Side-chain swaps in a minibinder against IscX

The starting design was a helical minibinder of 91 residues, modelled against a largely helical face of the protein IscX from Pseudomonadota. The structures and effects described here are predictions from a structural model, plausible but not verified by measurement.

Target sequence: MQKNSEINWIDIYQIVDLLIQLHSNENPKTISFVKLRELIVNLPNFKGDKNRCNEKILESIQMTWIDEIS

Starting design: SEGAAIRFLREIRRRPRGREFLLRILRRLHERYRETPAVEFLGRAVALLENGRFEELLAAFRETERESPARIAAIHHIIKKRYAKLEAAAQ

Folding the sequences together gives this model.
């Protein structure tokens, strides 16, 4: 029996990996933080508290997403 | 005590091609992130390093880390990853 890992706001690379797989049509350089948050909270296995999201975490995810597709 | 990003920059400074690789990385990041909130910090970092003002570069990282710790953590990780690639490619 294998347990799937839950994803939280601190799991930056797992979040970015899923964003690349599932939302390759989005431009991470220009995506709004409202839209970015929406994409993340709807990722499979995402269990982060929606109230724990802040601009600084979203900026870190955005910057990492840009770097990973560059 | 110093943060991990500052310790890493001091370590790079002591490497034979450290300044060269760091400048290359920062210039690329400045171009890549020009449409993001990080653009002004990255531009300042490039200018300070180009002019040999390394202690001021460290001060800029410290100041930004106090205001935006997640931004510095992301930049530190990106620099570390890209530096390792440049170092490996130079062998």
């Amino acid at each position: 029996m294998q347990k799937n890992s839950e994803i939280n706001w601190i799991d930056i690379y797992q979040i970015v990996d899923l964003l690349i797989q599932l939302h390759s049509n989005e431009n991470p350089k220009t995506i709004s933080f409202v839209k970015l948050r929406e994409l993340i909270v709807n990722l499979p296995n995402f269990k982060g508290d929606k109230n724990r999201c802040n601009e600084k975490i979203l900026e870190s995810i955005q910057m990492t997403w840009i770097d990973e597709i560059s | 005590s110093e943060g991990a990003a500052i310790r890493f920059l001091r370590e790079i400074r002591r490497r034979p091609r450290g300044r060269e690789f760091l400048l290359r990385i920062l210039r690329r990041l400045h171009e890549r992130y020009r449409e993001t909130p990080a653009v002004e910090f990255l531009g300042r970092a490039v200018a300070l390093l180009e002019n040999g003002r390394f202690e001021e570069l460290l001060a800029a990282f410290r100041e930004t880390e106090r205001e935006s710790p997640a931004r510095i953590a992301a930049i530190h990780h990106i620099i570390k990853k890209r530096y390792a690639k440049l170092e490996a490619a130079a062998q």

The binder's fifth helix supplied most of the interface. Its Ala74, Ile75 and Ile78 gathered around target Met63, joined by Tyr33 from the second helix and Ala38 from the third. Salt bridges flanked this nonpolar patch, with binder Arg71 meeting target Glu59 on one side, and binder Lys81 and Arg82 meeting target Asp67 on the other. Each step was made on the running best, initially this design.

Step 1. I78L replaced a fifth-helix isoleucine that rested against target Met63 and Asp67. The predicted outcome was a large loss of binding, and the swap was dropped. The variant could not be placed reliably on the target. Leucine has the same size as isoleucine but branches farther from the backbone, so this site probably depended on shape as well as hydrophobicity.

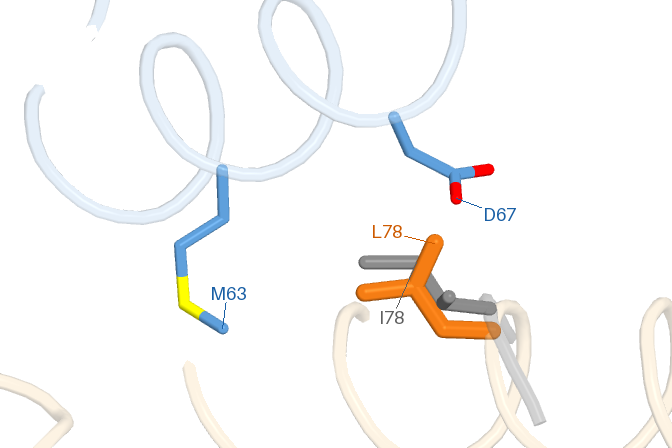
I78L beside target Met63 and Asp67, with the old side chain in gray, the new one in orange and target residues in blue. In every panel, a dashed line is a polar contact in that particular model; the discussion ignores those that don't recur across predictions.

Step 2. A74W put tryptophan in place of a fifth-helix alanine that touched target Ser60 and Met63. Judged against the running best, the variant's modelled hold was far looser, and alanine stayed. No dependable bound arrangement emerged. The helices probably lay too close here to admit an indole ring where a methyl group had been.

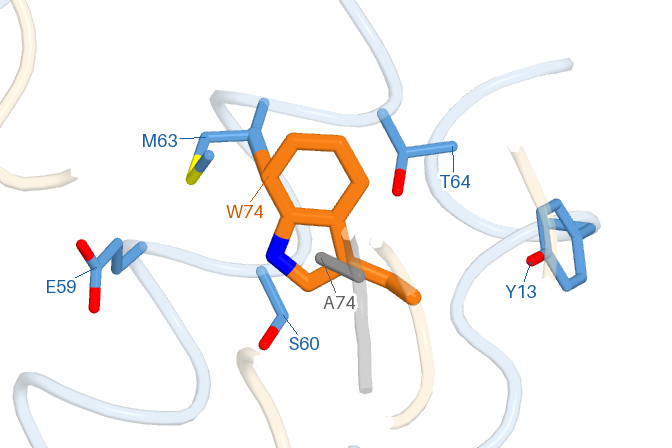
A74W with target Tyr13, Glu59, Ser60, Met63 and Thr64.

Step 3. R32D, Y33H, T36Y and K81Y were made together. In the binder's second helix, Arg32 had touched target Ser70, while Tyr33 lay against target Met63 and Ile66 and hydrogen-bonded to the backbone of Met63 and Asp67. Binder Thr36, in a loop, had grazed target Lys29, Gln62 and Ile66, and Lys81 had paired with target Asp67 and Glu68. Predicted binding deteriorated, and the set was discarded. The complex was too uncertain to read, but removing positive charge and adding a carboxylate plausibly suited this acidic face poorly.

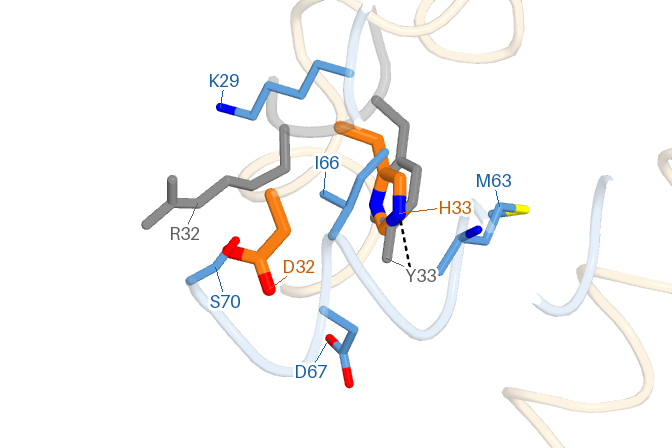
R32D and Y33H with target Lys29, Met63, Ile66, Asp67 and Ser70.

Step 4. This step combined R17E, at a loop position without lasting target contact, with Y33F, R71M and A74V. Binder Tyr33 and Ala74 had bordered target Met63, and Arg71 had formed the salt bridge to target Glu59. With these swaps applied, binding was predicted to be greatly reduced, and none was kept. The model gave no trustworthy placement. The missing hydroxyl, the lost charge or crowding by valine could each have contributed.

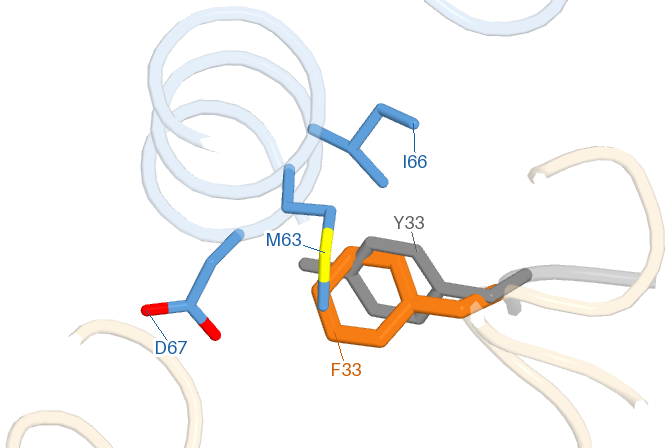
Y33F with target Met63, Ile66 and Asp67.

Step 5. A38R replaced the third-helix alanine that sat against target Met63. The computed outcome was a large loss of binding, so the starting design remained the running best. The variant had no well-defined position on the target. A long, charged side chain was probably hard to accommodate so near the methionine, even with target Glu59 in the vicinity.

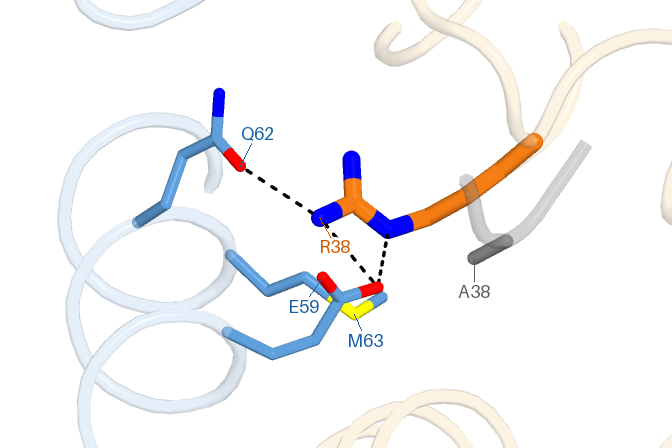
A38R with target Glu59, Gln62 and Met63.

Step 6. I75L altered another fifth-helix neighbor of target Met63. The variant's predicted hold was neither firmer nor looser than that of the running best, and isoleucine was retained. Binder Leu75 still touched the methionine. The same exchange had been costly at position 78, which suggested that position 75 was less demanding about shape.

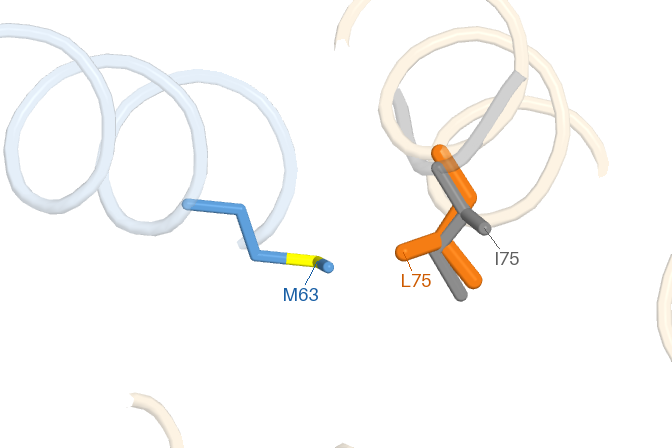
I75L with target Met63.

Step 7. R82H exchanged the fifth-helix arginine that formed a salt bridge with target Asp67. Predicted binding improved greatly, and the variant became the running best. Binder His82 hydrogen-bonded to the same aspartate, and binder Pro37 gained contact with target Glu59. The shorter side chain may have let this particular design settle differently while keeping a polar partner for the carboxylate, although the contacts did not explain the size of the gain.

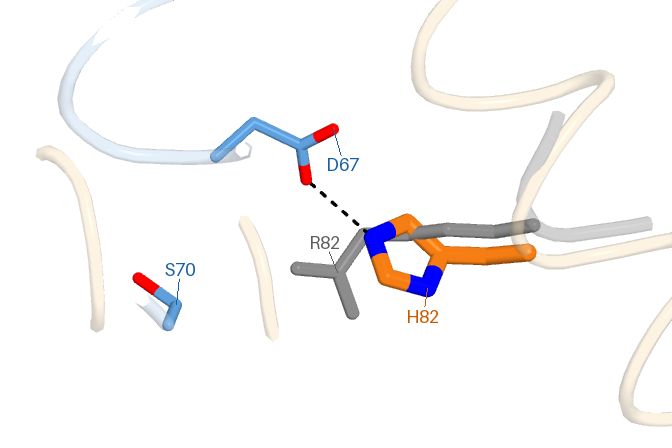
R82H with target Asp67 and Ser70.

Step 8. S68N changed a serine that leaned on target Lys56 from the loop before the fifth helix. With the swap applied, modelled binding was greatly enhanced, and it was carried forward. Binder Asn68 kept the lysine contact and added a hydrogen bond to target Glu59. That glutamate lost a hydrogen bond to the backbone of binder Ala38 and its packing with Arg71, while binder Ala74 shifted from target Ser60 to Met63. The amide probably helped by reaching farther than the serine hydroxyl could.

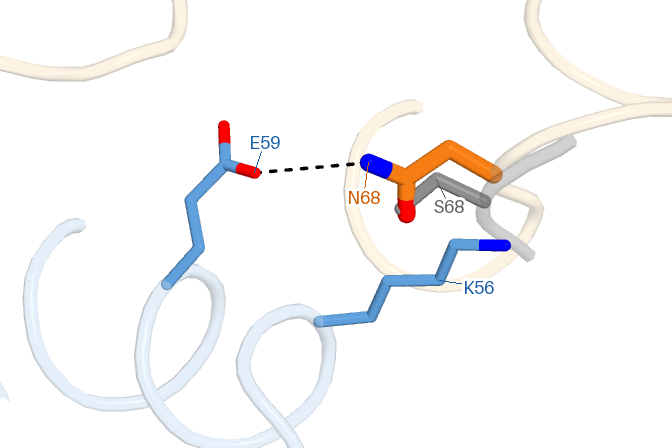
S68N with target Lys56 and Glu59.

Step 9. N68D turned that amide, which contacted target Lys56 and Glu59, into a carboxylate. The expected outcome was a large loss of binding, and asparagine stayed. Binder Asp68 still touched the lysine, but it set a negative charge beside the glutamate in place of the hydrogen bond. Because the two side chains are nearly identical in shape, repulsion and the missing donor were the likely causes.

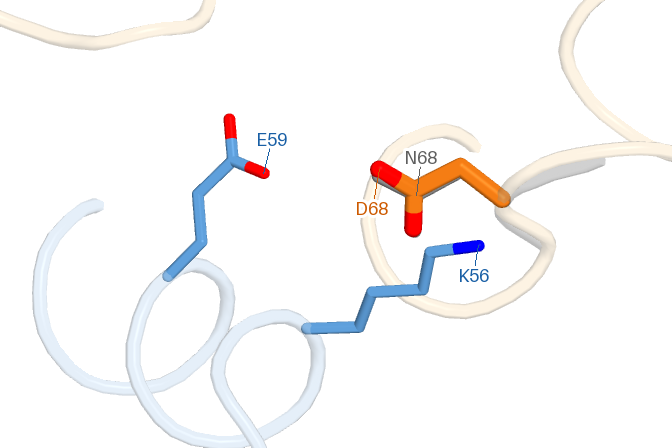
N68D with target Lys56 and Glu59.

Step 10. R32P, E35I, R71W and I78V were combined. Binder Arg32 had touched target Ser70, and Glu35 had brushed target Lys29 and Thr30 from a loop. Binder Arg71 had paired with target Glu59, and Ile78 had rested on target Met63 and Asp67. Against the running best, the computed hold was far looser, and the set was dropped. No credible complex was obtained. Proline in a helix, a lost salt bridge and a shorter side chain at position 78 were all possible causes.

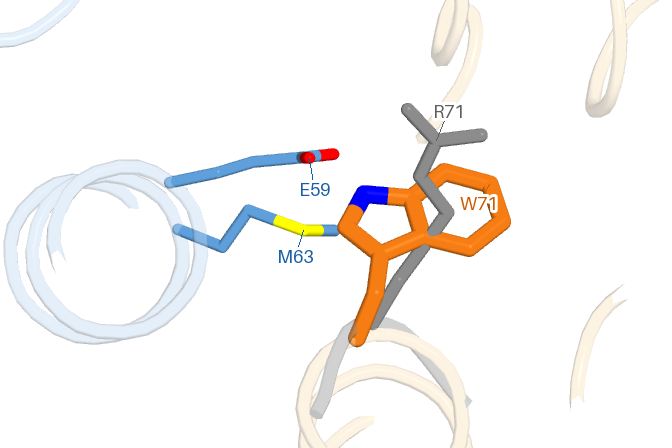
R71W laid onto the earlier design's pose, with target Glu59 and Met63.

Step 11. H82R restored arginine where histidine had hydrogen-bonded to target Asp67. Predicted binding held steady, and His82 was retained. The salt bridge returned, while binder Ile78 lost contact with target Met63. The large advantage of histidine in step 7 therefore seemed to depend on context, having faded once binder Asn68 was present.

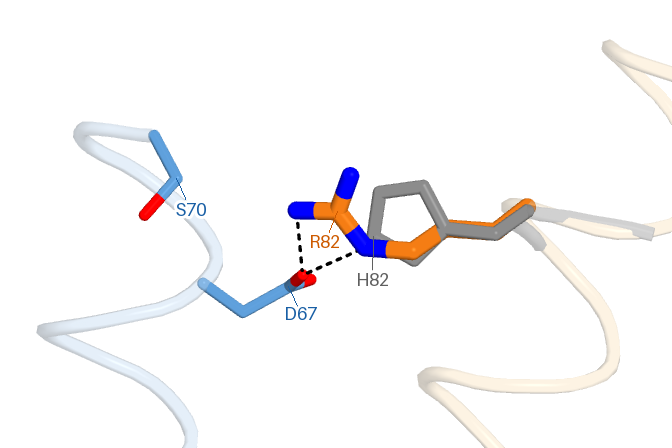
H82R with target Asp67 and Ser70.

Step 12. R13H, Y33M, E35Q and A70Y were made together. Binder Arg13, in the first helix, had no lasting target contact, and Tyr33 had engaged target Met63, Ile66 and Asp67. Binder Glu35 had only skimmed target Lys29 and Thr30, as fifth-helix Ala70 had target Lys56 and Ser60. With these swaps applied, predicted binding was enhanced, and all four were carried forward. Binder Tyr70 lay against target Lys56 and Ile57, while Met33 kept the nonpolar contacts without the backbone hydrogen bonds. Binder Gln35 stayed peripheral and His13 unengaged. Elsewhere, binder Ala74 and Ile78 left target Met63, Ala74 regained target Ser60, and His82 pressed against target Asp67. The extra surface covered by Tyr70 may have helped, but no swap was tested alone.

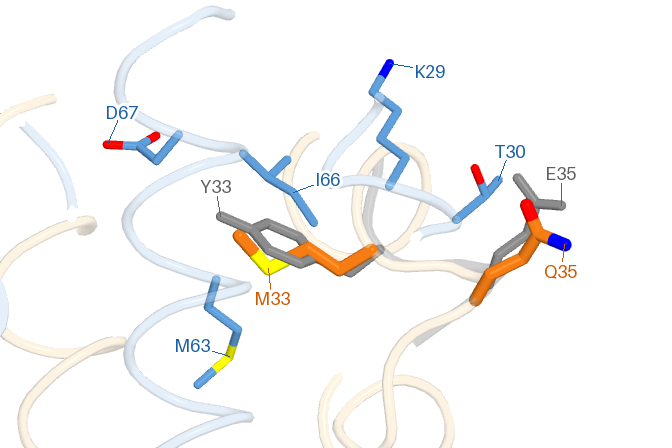
Y33M and E35Q with target Lys29, Thr30, Met63, Ile66 and Asp67.

Step 13. R14E, at a first-helix position without a steady target partner, accompanied M33F, Y70L and K81R. Binder Met33 had touched target Met63 and Ile66, Tyr70 had covered target Lys56 and Ile57, and Lys81 had bridged target Asp67 and Glu68. The predicted outcome was no real change in binding, and the running best stood. Binder Phe33 kept the methionine's contacts, Leu70 kept only target Ile57, and Arg81 kept only target Asp67. The packing that binder Ala74 and His82 had just gained was lost. Preserving the nonpolar or basic character of the interface positions apparently sufficed, though opposing effects could have cancelled.

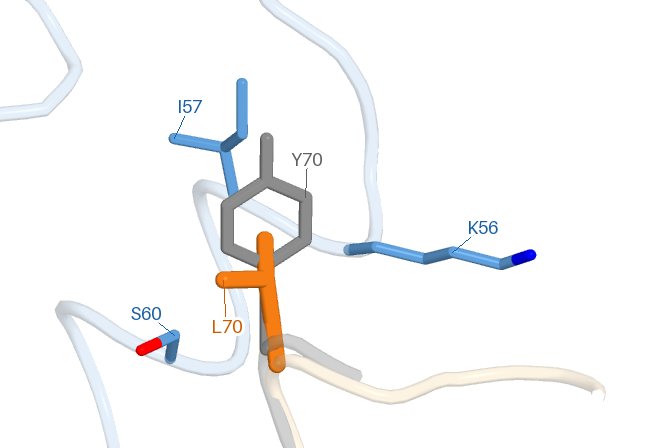
Y70L with target Lys56, Ile57 and Ser60.

Step 14. This step combined Q35D, N68F, Y70W and K81Y. Binder Gln35 had grazed target Lys29, Thr30 and Gln62, and Asn68 had hydrogen-bonded to target Glu59. Binder Tyr70 had rested on target Lys56 and Ile57, and Lys81 had paired with target Asp67 and Glu68. The variant's modelled hold was far looser than that of the running best, and it was discarded. Its placement was unresolved. Bulky rings in place of polar partners for the target's carboxylates were a plausible cause, but individual effects could not be separated.

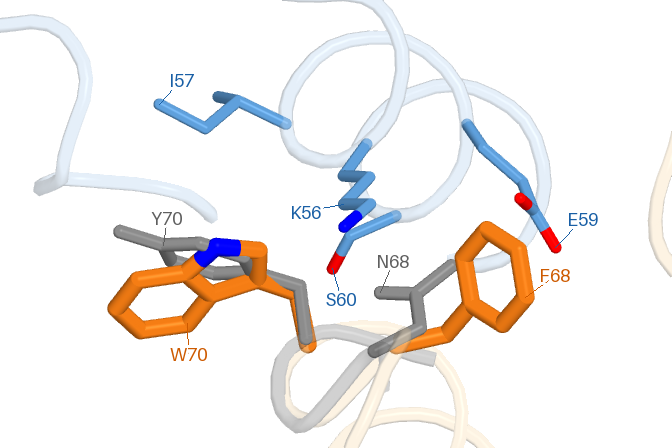
Y70W and N68F laid onto the earlier design's pose, with target Lys56, Ile57, Glu59 and Ser60.

Step 15. M33R replaced the second-helix methionine lying against target Met63 and Ile66. Computed binding deteriorated, and methionine stayed. Binder Arg33 kept those contacts and hydrogen-bonded to the backbone of target Met63. Binder Arg32 also gained a hydrogen bond to target Ser70, and Ala74 and Ile78 returned to target Met63. These added contacts did not explain the decline, which may have reflected the cost of partly burying a charge on a nonpolar patch.

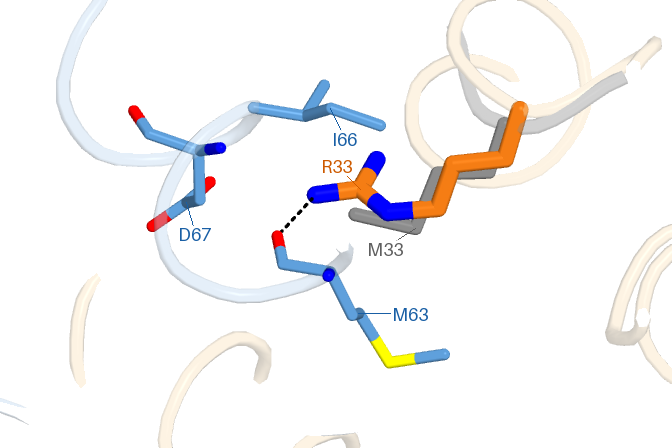
M33R with target Met63, Ile66 and Asp67.

Step 16. R32N, Q35G, Y70L and H82K were made together. Binder Arg32 had touched target Lys29 and Ser70, with Gln35 at the nearby rim. Binder Tyr70 had covered target Lys56 and Ile57, and His82 had hydrogen-bonded to target Asp67. With these swaps applied, binding was predicted to be maintained, and the running best was unchanged. Binder Asn32 and Gly35 made only glancing contacts, Leu70 met target Ile57, and Lys82 formed a salt bridge with target Asp67. Binder Asn68 lost its hydrogen bond to target Glu59, and Ala74 its contact with target Ser60. Those interactions were apparently dispensable here, or were offset by other changes.

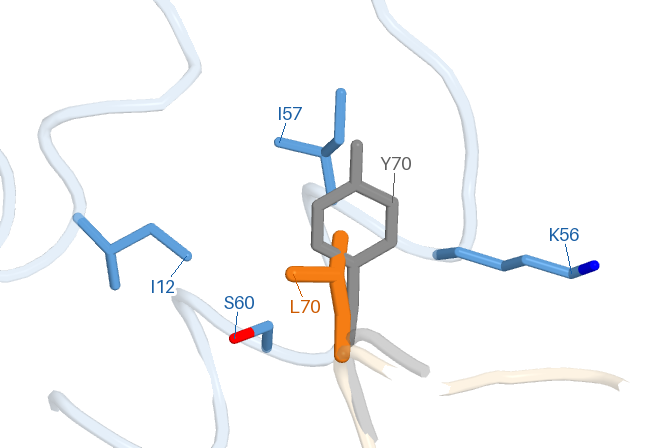
Y70L with target Ile12, Lys56, Ile57 and Ser60.

The best design overall came from step 12 and was predicted to bind far better than the start, with a confidently modelled interface. It carried R13H, Y33M, E35Q, S68N, A70Y and R82H.

Final design: SEGAAIRFLREIHRRPRGREFLLRILRRLHERMRQTPAVEFLGRAVALLENGRFEELLAAFRETERENPYRIAAIHHIIKKHYAKLEAAAQ

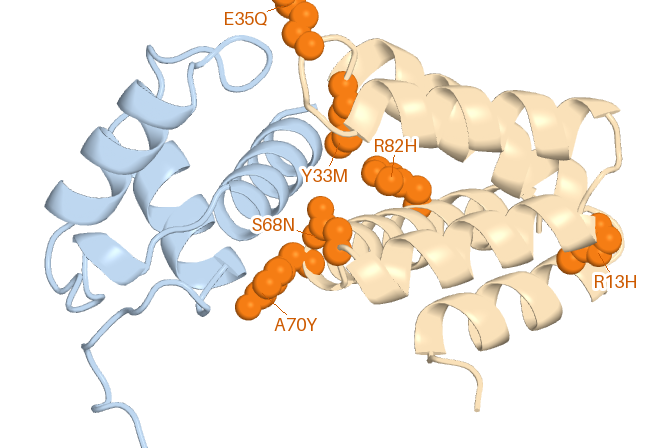
The whole final complex, with the target in pale blue, the binder in pale orange and side chains that differ from the start as orange spheres.

The predictions favored a binder with a closely fitted nonpolar center around target Met63 and Ile66. This meant alanine at binder positions 38 and 74, isoleucine at 78, isoleucine or leucine at 75, and methionine or an aromatic residue such as phenylalanine at 33. Tyrosine or leucine at binder position 70 extended the contact to target Ile57, although both were tested only alongside other swaps.

Around that center, the predictions favored partners for the target's acidic residues: binder Asn68 and Arg71 for target Glu59, and a basic residue at 81 with histidine, arginine or lysine at 82 for target Asp67. Binder rim positions 32 and 35 appeared to allow some variation. The clearest things to avoid were tryptophan at 74, leucine at 78, arginine at 33 or 38 beside the nonpolar patch, and a negative charge at 68 next to target Glu59.